Designing a nanobody against an LprI domain protein

Our target is the lysozyme inhibitor LprI N-terminal domain-containing protein from Alteromonadales.

Here is its sequence: MTKSNYLLKLTAIVLLTTSQYSFADEACTLAAKATTDEAKRYIQCLDSQIDKAKQAQGSWIQKRKYELTKSQESTGNTQVLPLFMRSIKNNEKYLESACQWRYLIKLPNATTAAISYKLCEIELINQFTESLKHPF

And here is the starting nanobody, numbered sequentially along the chain: QVQLQESGGGLVQPGGSLRLSCAASGSTSSIIFIGWYRQPPGKQREWVATISSDGSTYYADSVKGRFAISRDNAKNTVYLQMNDLKPEDTAVYYCNANSRSGESWGQGTQVTVSS

Structure prediction before any mutation:
């Protein structure tokens, strides 16, 4: 009875502590009344997330490019790979224009505007990456 | 990082013109937006104009038709042409950049519109 109760209590404490630490570095957070320094560090965190999102997208672009190159060698169809590469370029242009209004609507607060733009970047980079993951 | 230096402020009569310059240095290729802000005496800083990396320009309603923002990429410099200046345009004018490396501010340049 007593030993079983100790094991349950220890297991519960360990599980709660472990689960709280599992996501410490995944999310960027900003307090409601952030200082200038806290906002600066939040922006650095968002830029790190953008870099990671761009790396993940880059890996999927390279994977699809390789697969389409092999398909071109196999079938002789030289039109698909250029269309794929054009879609990559057009997505970059879309992202820039699509996020500009997110920046402007936050003015006159330049820091909040920058945050809004970078959150938009993360979202759109991840959306395009998800589309690349769909089988063809 | 990005460093910003404003210049071109001064004293001018109502109806006059000034051109402000914002010279950028450092990692200037990472700049997404450059904007002008102003702080009138005893008031909060307010937005004036912004130019994005794609060349799009945006203006506060109070300056539309009188002010023009432009960019010279060869010089890494953004300009604010201020025409038909009014006493309420009196302020310290600040340049701000948003880039991959974060947000940067210049030290400001005084514009005084007085008869």
């Amino acid at each position: 009875m007593t030993k079983s109760n100790y094991l349950l209590k220890l297991t519960a404490i360990v599980l709660l502590t472990t689960s709280q630490y599992s996501f410490a570095d995944e999310a960027c957070t900003l307090a409601a009344k952030a200082t200038t320094d806290e906002a600066k560090r939040y922006i650095q965190c968002l830029d790190s997330q953008i870099d990671k999102a761009k790396q993940a997208q880059g890996s999927w672009i390279q994977k699809r490019k390789y697969e389409l190159t092999k398909s071109q060698e196999s079938t002789g169809n030289t039109q698909v790979l250029p269309l794929f590469m054009r879609s990559i370029k057009n997505n970059e242009k879309y992202l820039e224009s699509a996020c500009q209004w997110r920046y402007l609507i936050k003015l006159p607060n330049a820091t909040t505007a920058a945050i809004s733009y970078k959150l938009c970047e993360i979202e759109l980079i991840n959306q395009f990456t998800e589309s690349l993951k769909h089988p063809f | 990082q990005v460093q910003l230096q404003e210049s071109g402020g001064g004293l001018v009569q109502p109806g006059g013109s000034l051109r402000l310059s914002c010279a950028a240095s450092g990692s200037t290729s990472s700049i997404i937006f450059i904007g002008w802000y102003r702080q009138p005496p005893g008031k909060q800083r307010e937005w004036v104009a912004t130019i994005s990396s794609d060349g799009s320009t945006y203006y506060a309603d109070s300056v539309k038709g009188r002010f023009a923002i432009s960019r010279d990429n060869a010089k890494n410099t953004v300009y604010l042409q201020m025409n038909d200046l009014k006493p309420e345009d009196t302020a310290v004018y600040y340049c701000n950049a948003n880039s991959r490396s974060g947000e940067s501010w210049g030290q400001g340049t005084q514009v005084t519109v007085s008869s």

Every verdict on binding comes from a prediction, and the structures too are computed rather than measured.

We begin by giving the nanobody Y58F+N96Y+S99D, and computed binding goes down sharply. In the starting design, Y58 in CDR2 hydrogen-bonds to target Q100 and rests against target L104. In CDR3, N96 grazes the target and the backbone of S99 bonds to target K118. The mutant cannot be placed reliably. Phenylalanine lacks tyrosine's hydroxyl, which may matter, but any of the three changes could be responsible. The starting design remains the current lead.

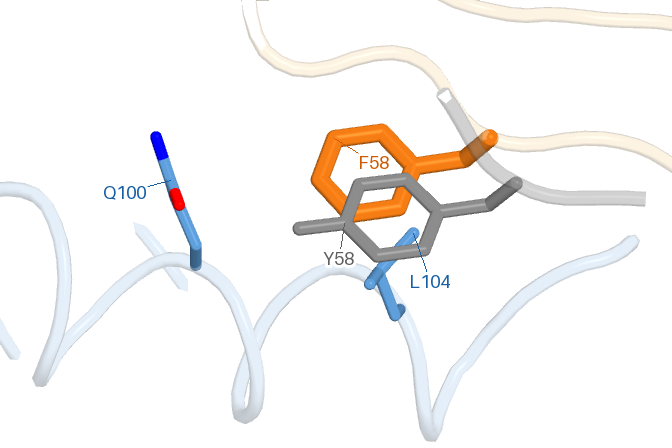
Y58F is shown beside target Q100 and L104, with the old side chain gray, the new one orange and target residues blue. Only one of the repeated predictions is pictured each time, with dashes for its possible hydrogen bonds; some don't hold up in repeat predictions, and the text doesn't count them.

Next comes N98Q in CDR3, which is predicted to be harmless. Both amides lie against target Y103 and A114, and the longer glutamine adds a hydrogen bond to the backbone of target A110. Meanwhile, the nanobody's E103 loses its packing against target T111 and its bond to that residue's backbone. Gain and loss may cancel, and we keep asparagine.

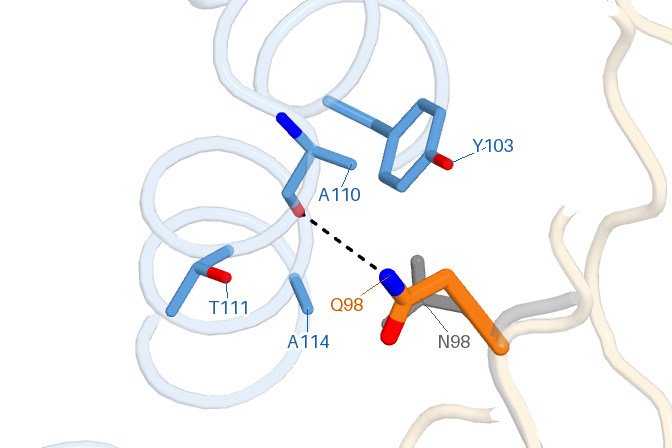
N98Q is shown with target Y103, A110, T111 and A114.

With I32R in CDR1, the nanobody is far less likely to bind, by the model. Isoleucine offers a compact, nonpolar surface to the ring of target Y117. Arginine is longer and ends in a broad guanidinium group that might fit poorly here, but without a dependable pose the cause stays open.

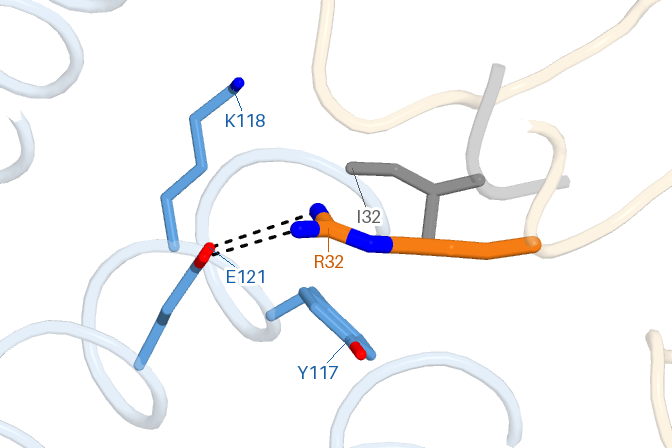
I32R appears near target Y117, K118 and E121.

D54S, in CDR2, scores level with the current lead. The aspartate hydrogen-bonds to target Q100 but sits near another negative charge, target E96. Serine removes that repulsion and bonds to E96 instead. It looks like an even trade of polar partners, and we do not carry it forward.

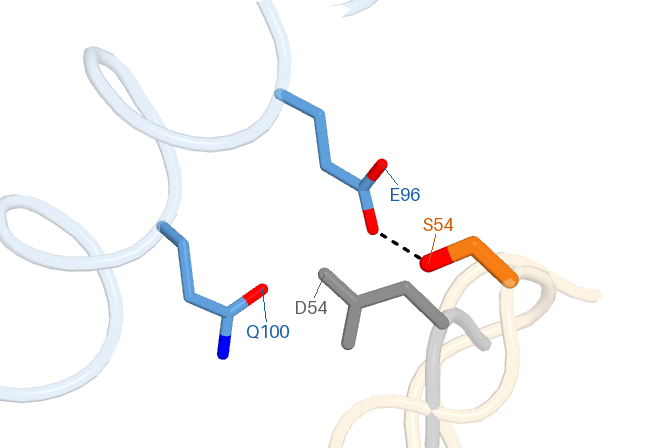
D54S is drawn with target E96 and Q100.

Now take Y58L, which is predicted to be very harmful. Leucine remains hydrophobic, but has neither the ring that meets target L104 nor the hydroxyl that can bond to target Q100, and no convincing complex emerges. Since this mutation stands alone, we can infer that the site depends on more than a greasy side chain.

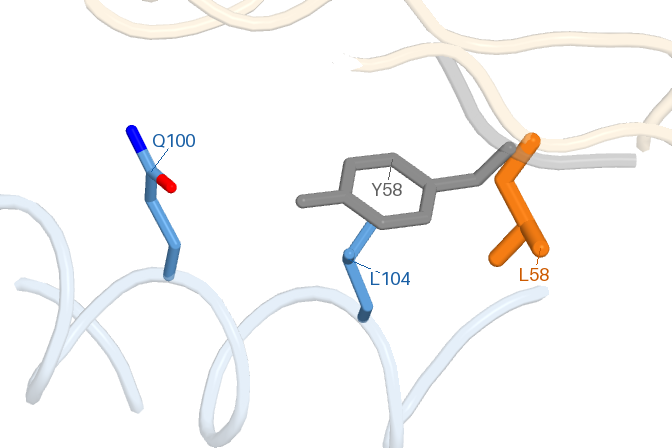
Y58L is shown next to target Q100 and L104.

The mutant F33I+S52K+S99L scores far below the current lead. Beforehand, F33 in CDR1 nestles against target Q100, Y103 and Y117, S52 in CDR2 brushes that same glutamine, and S99 reaches target K118 through its backbone. Afterward there is no trustworthy pose. All three loops change together, so we cannot assign the blame.

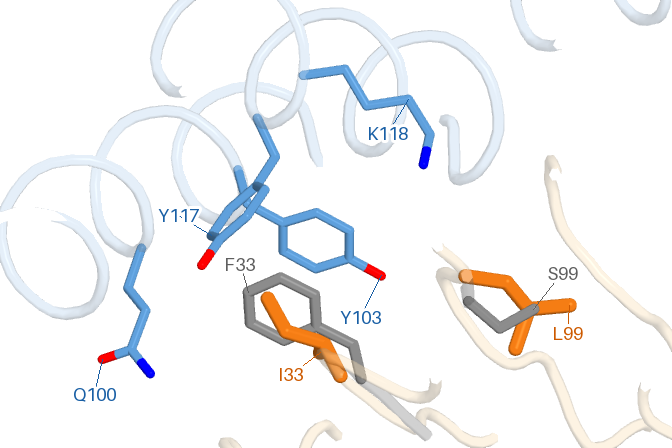
F33I and S99L appear with target Q100, Y103, Y117 and K118.

With F33L alone, computed binding goes up. Leucine gives up phenylalanine's contact with target Q100 while staying against target Y103 and Y117. Perhaps a smaller, more flexible hydrophobic group settles more easily against those rings, though the contacts alone do not explain the gain. This mutant becomes the current lead.

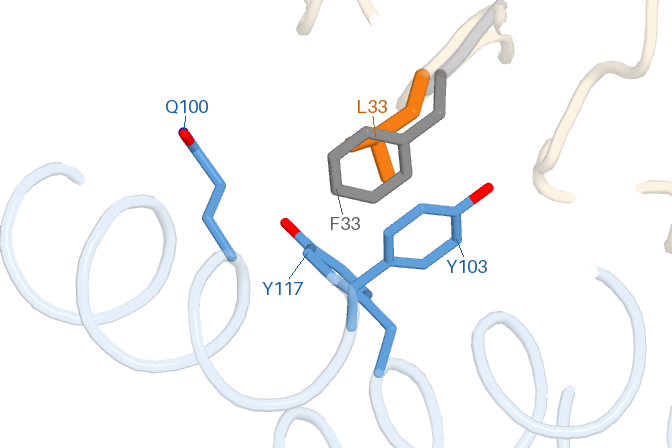
F33L is shown among target Q100, Y103 and Y117.

On top of that we add T50I in CDR2, and computed binding holds steady. Threonine only skims target Y103 and L107, whereas isoleucine presses against both. A nonpolar side chain suits those neighbors, yet the extra contact brings no clear predicted benefit, so threonine stays.

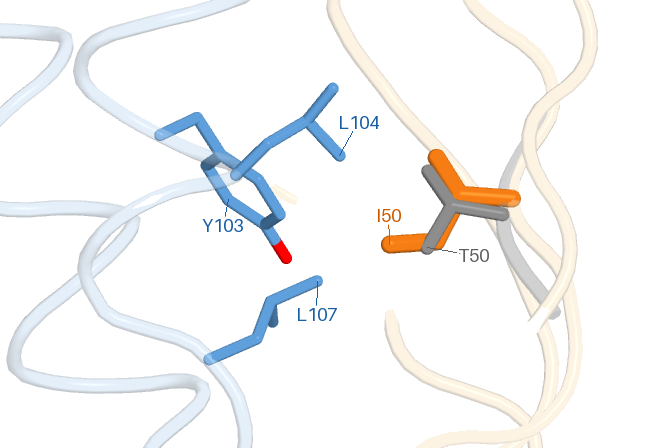
T50I is drawn beside target Y103, L104 and L107.

S52Y+S101W+E103L is predicted to be harmful. In the current lead, S52 lies against target Q100, S101 just reaches target D47, and E103 hydrogen-bonds to target T111. In the mutant the whole nanobody shifts: Y52 meets target Y66, L103 meets target A56 and S59, and W101 finds no stable partner. Nanobody L33 also leaves target Y117, and framework Y37 leaves target L107. The added aromatic bulk may displace the original fit, though no mutation is isolated here.

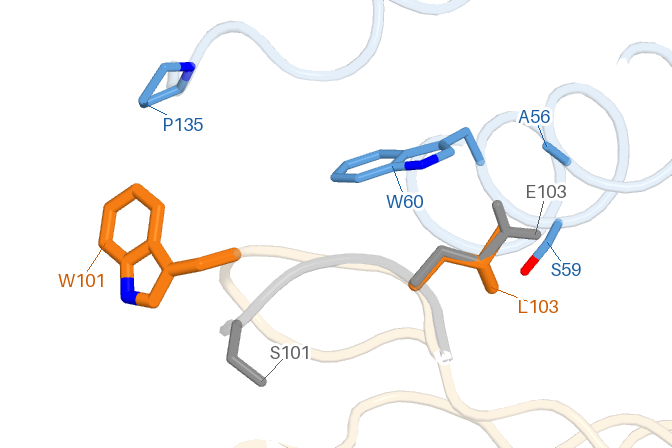
E103L and S101W are shown near target A56, S59, W60 and P135, with the old binder laid onto the new pose.

For Y58R+N96D+N98L, computed binding goes down a long way. The current lead has Y58 on target Q100 and L104, N96 at the fringe of the contact, and N98 against target A114 while bonding to target K118. The mutant has no reliable placement. Given Y58L, losing the tyrosine could be enough, but the other changes may contribute.

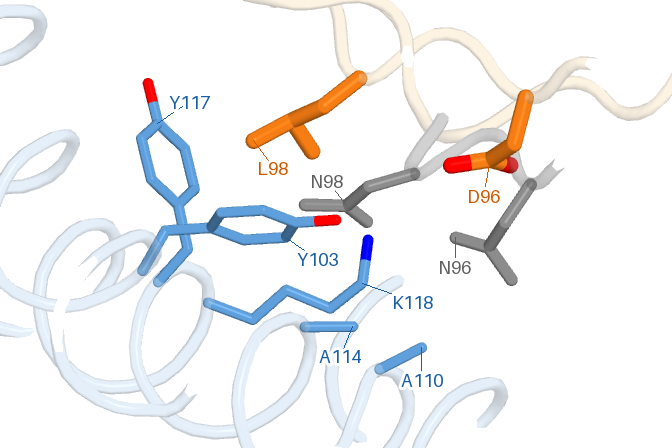
N98L and N96D appear with target Y103, A110, A114, Y117 and K118.

The combination L33K+D54E+E103D is much less likely to bind, by the model. It puts a charge where leucine meets target Y103 and Y117, lengthens the acid that bonds to target Q100, and shortens the acid that bonds to target T111. Burying lysine is usually costly and hydrogen bonds depend on reach, but we have no credible structure to separate these possibilities.

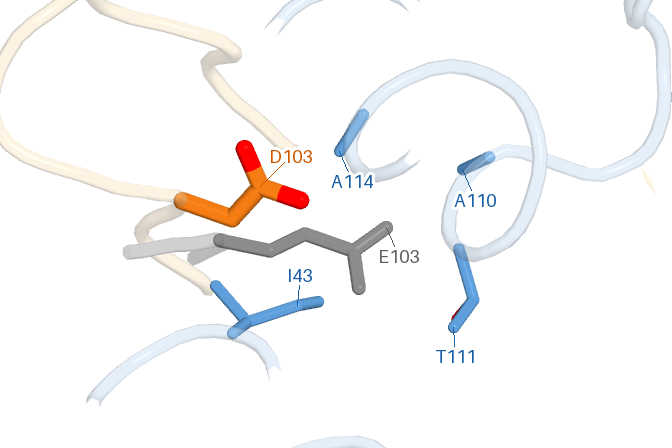
E103D is shown with target I43, A110, T111 and A114.

S52N+Y58Q+S99D scores far below the current lead. Two of these mutations alter residues touching target Q100, and the third alters the residue whose backbone bonds to target K118. The resulting pose is too uncertain to read. Every mutant replacing nanobody Y58 has fared this badly, which makes that loss a suspect, although S99D has also appeared in a poor mutant before.

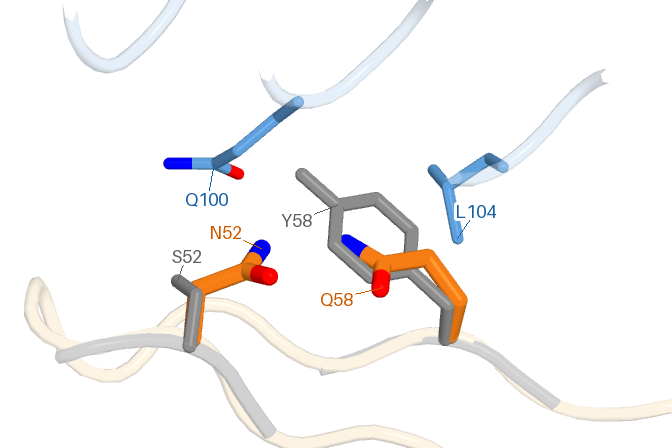
Y58Q and S52N are drawn near target Q100 and L104, with the mutant laid onto the earlier design's pose.

E103L by itself, in CDR3, is predicted to be harmless. Glutamate's hydrogen bonds to the side chain and backbone of target T111 disappear, while leucine keeps the packing there. Those bonds therefore seem dispensable, and the earlier shift probably required S52Y or S101W. The current lead is unchanged.

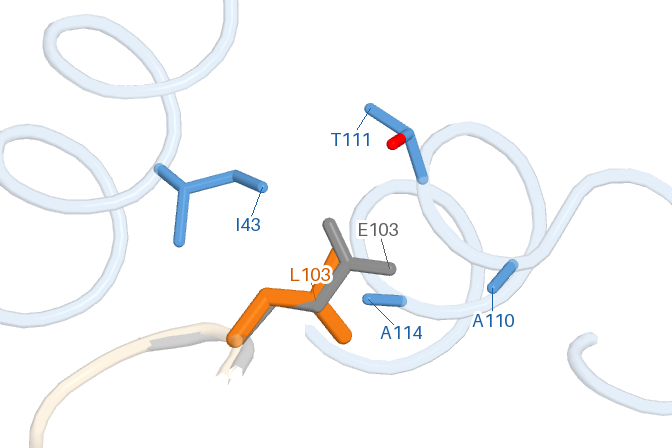
E103L appears beside target I43, A110, T111 and A114.

When we make D54N, computed binding goes down. Asparagine removes the negative charge near target E96, but it also loses the hydrogen bond to target Q100 and makes only glancing contact with either. The harmless serine had found a replacement bond, so having a polar partner here may matter more than relieving the repulsion.

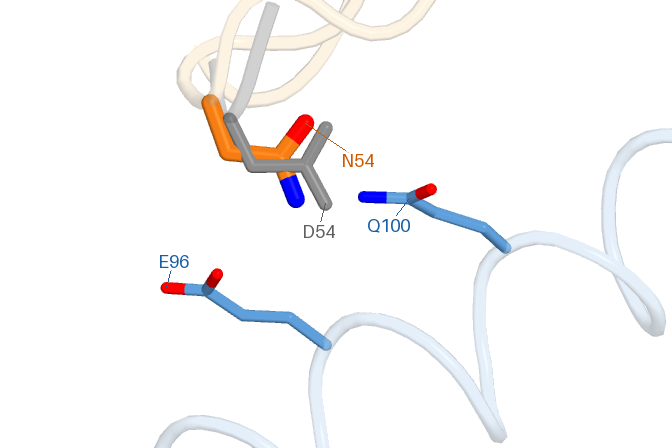
D54N is shown with target E96 and Q100.

The mutant I32K+R100G+E103L is more likely to bind, by the model. K32 still leans on target Y117, despite the positive charge of target K54 nearby. In CDR3, glycine gives up arginine's salt bridges to target D47 and E121 and its contact with target I50, but escapes repulsion from target K54 and K118. L103 now covers target A110 as well as T111, and nanobody S53 gains a hydrogen bond to target E96.

Perhaps glycine lets the loop settle so that leucine fits better, but we can credit only the combination. Notice that lysine is accepted at position 32 in this setting, so charge alone may not explain the I32R result. All three mutations enter the current lead.

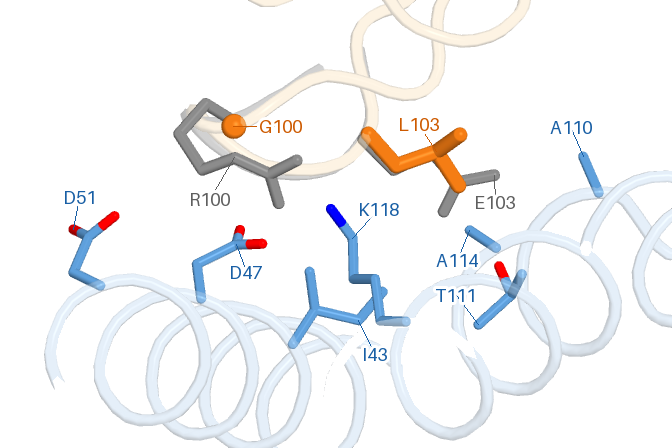
E103L and R100G are drawn with target I43, D47, D51, A110, T111, A114 and K118.

N98V scores above that design. Valine keeps the contact with target A114 and drops asparagine's hydrogen bond to target K118, while framework Y37 gains one to target Y103. A small nonpolar side chain is a natural neighbor for alanine, and it may allow a slightly different seating of the framework. We carry V98 into the current lead.

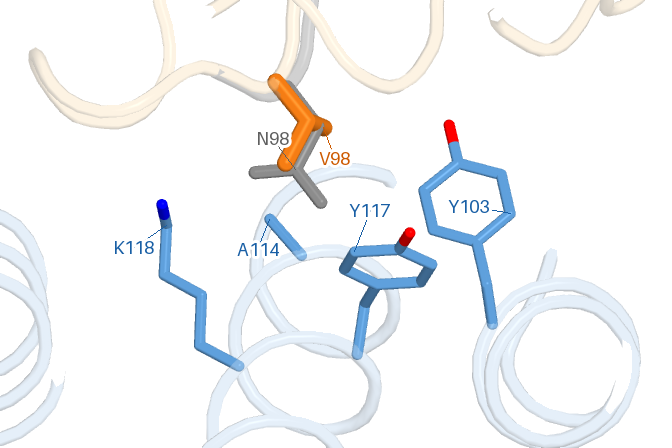
N98V is shown among target Y103, A114, Y117 and K118.

We return to D54N on this background, and computed binding is about unchanged. This time asparagine retains the hydrogen bond to target Q100 while shedding the charge near target E96. That fits our inference that the position needs a polar partner, and it shows how a mutation's effect can depend on its surroundings. Aspartate stays.

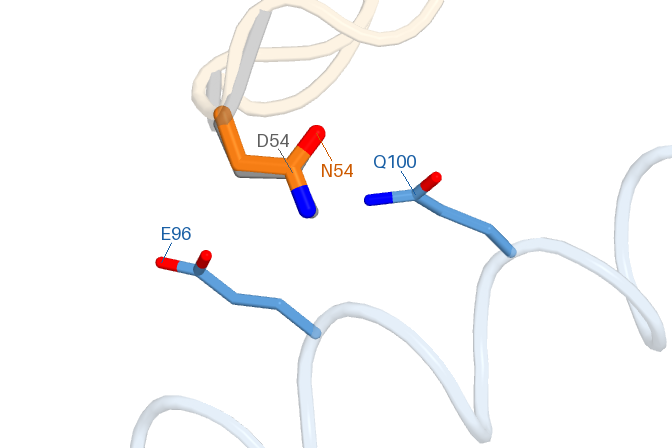
D54N appears on this background beside target E96 and Q100.

L33D is predicted to be severely harmful. Leucine lies against target Y103 and Y117, and with aspartate there the model finds no dependable pose. A short, charged side chain would probably pay heavily for leaving water while offering those rings little to pack against. We keep leucine.

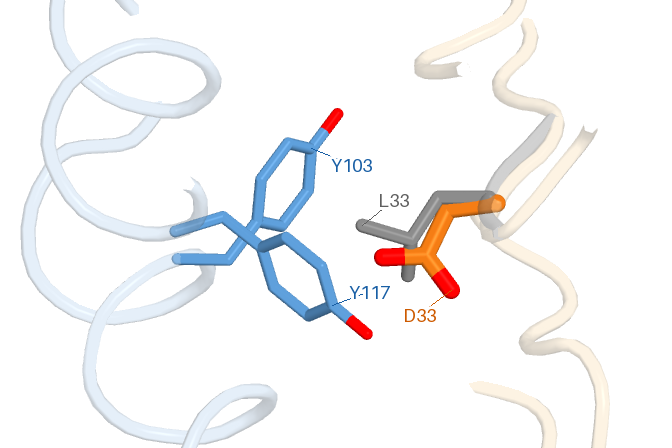
L33D is shown near target Y103 and Y117, with the mutant laid onto the earlier design's pose.

The best design overall therefore carries I32K+F33L+N98V+R100G+E103L. By the model, it is far more likely to bind than the starting nanobody, and its interface is predicted with confidence.

Here is its sequence: QVQLQESGGGLVQPGGSLRLSCAASGSTSSIKLIGWYRQPPGKQREWVATISSDGSTYYADSVKGRFAISRDNAKNTVYLQMNDLKPEDTAVYYCNAVSGSGLSWGQGTQVTVSS

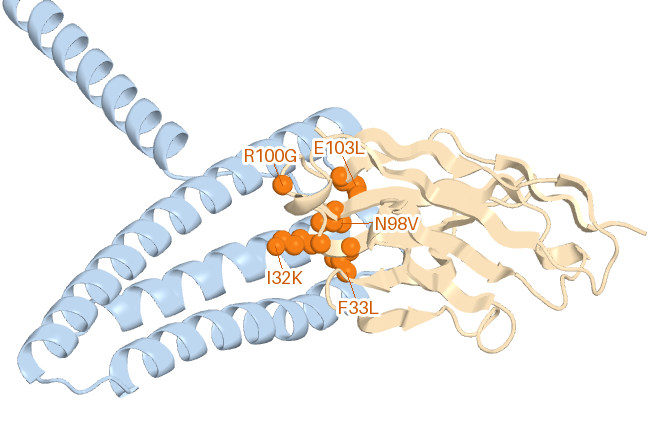
The final complex has the target in pale blue and the nanobody in pale orange, with side chains that differ from the start as orange spheres.

So what does this target want from a binder? The predictions favor a hydrophobic center, with leucine at nanobody position 33 against target Y103 and Y117, and valine at 98 against target A114. Framework aromatics extend that surface: Y37, W47 and W105 together cover target L107, P108 and A110, although we have not tested replacing them.

Around target Q100, the predictions favor hydrogen-bonding side chains. That means tyrosine at nanobody position 58, whose ring also meets target L104, supported by serine at 52 and a small polar residue at 54 that keeps a bond to the target. In CDR3, the backbones of S99 and G102 bond to target K118 and D47, respectively. Nanobody K32, G100 and L103 are favored as a set, with the lysine on target Y117 and the leucine across target A110, T111 and A114.

The predictions argue against replacing nanobody Y58, putting a charge at 33 or using arginine at 32, and more tentatively against adding large aromatics at 52 and 101 together. They also give no automatic reward for an extra contact, and appear to favor side chains that fit their own patch while preserving the pose.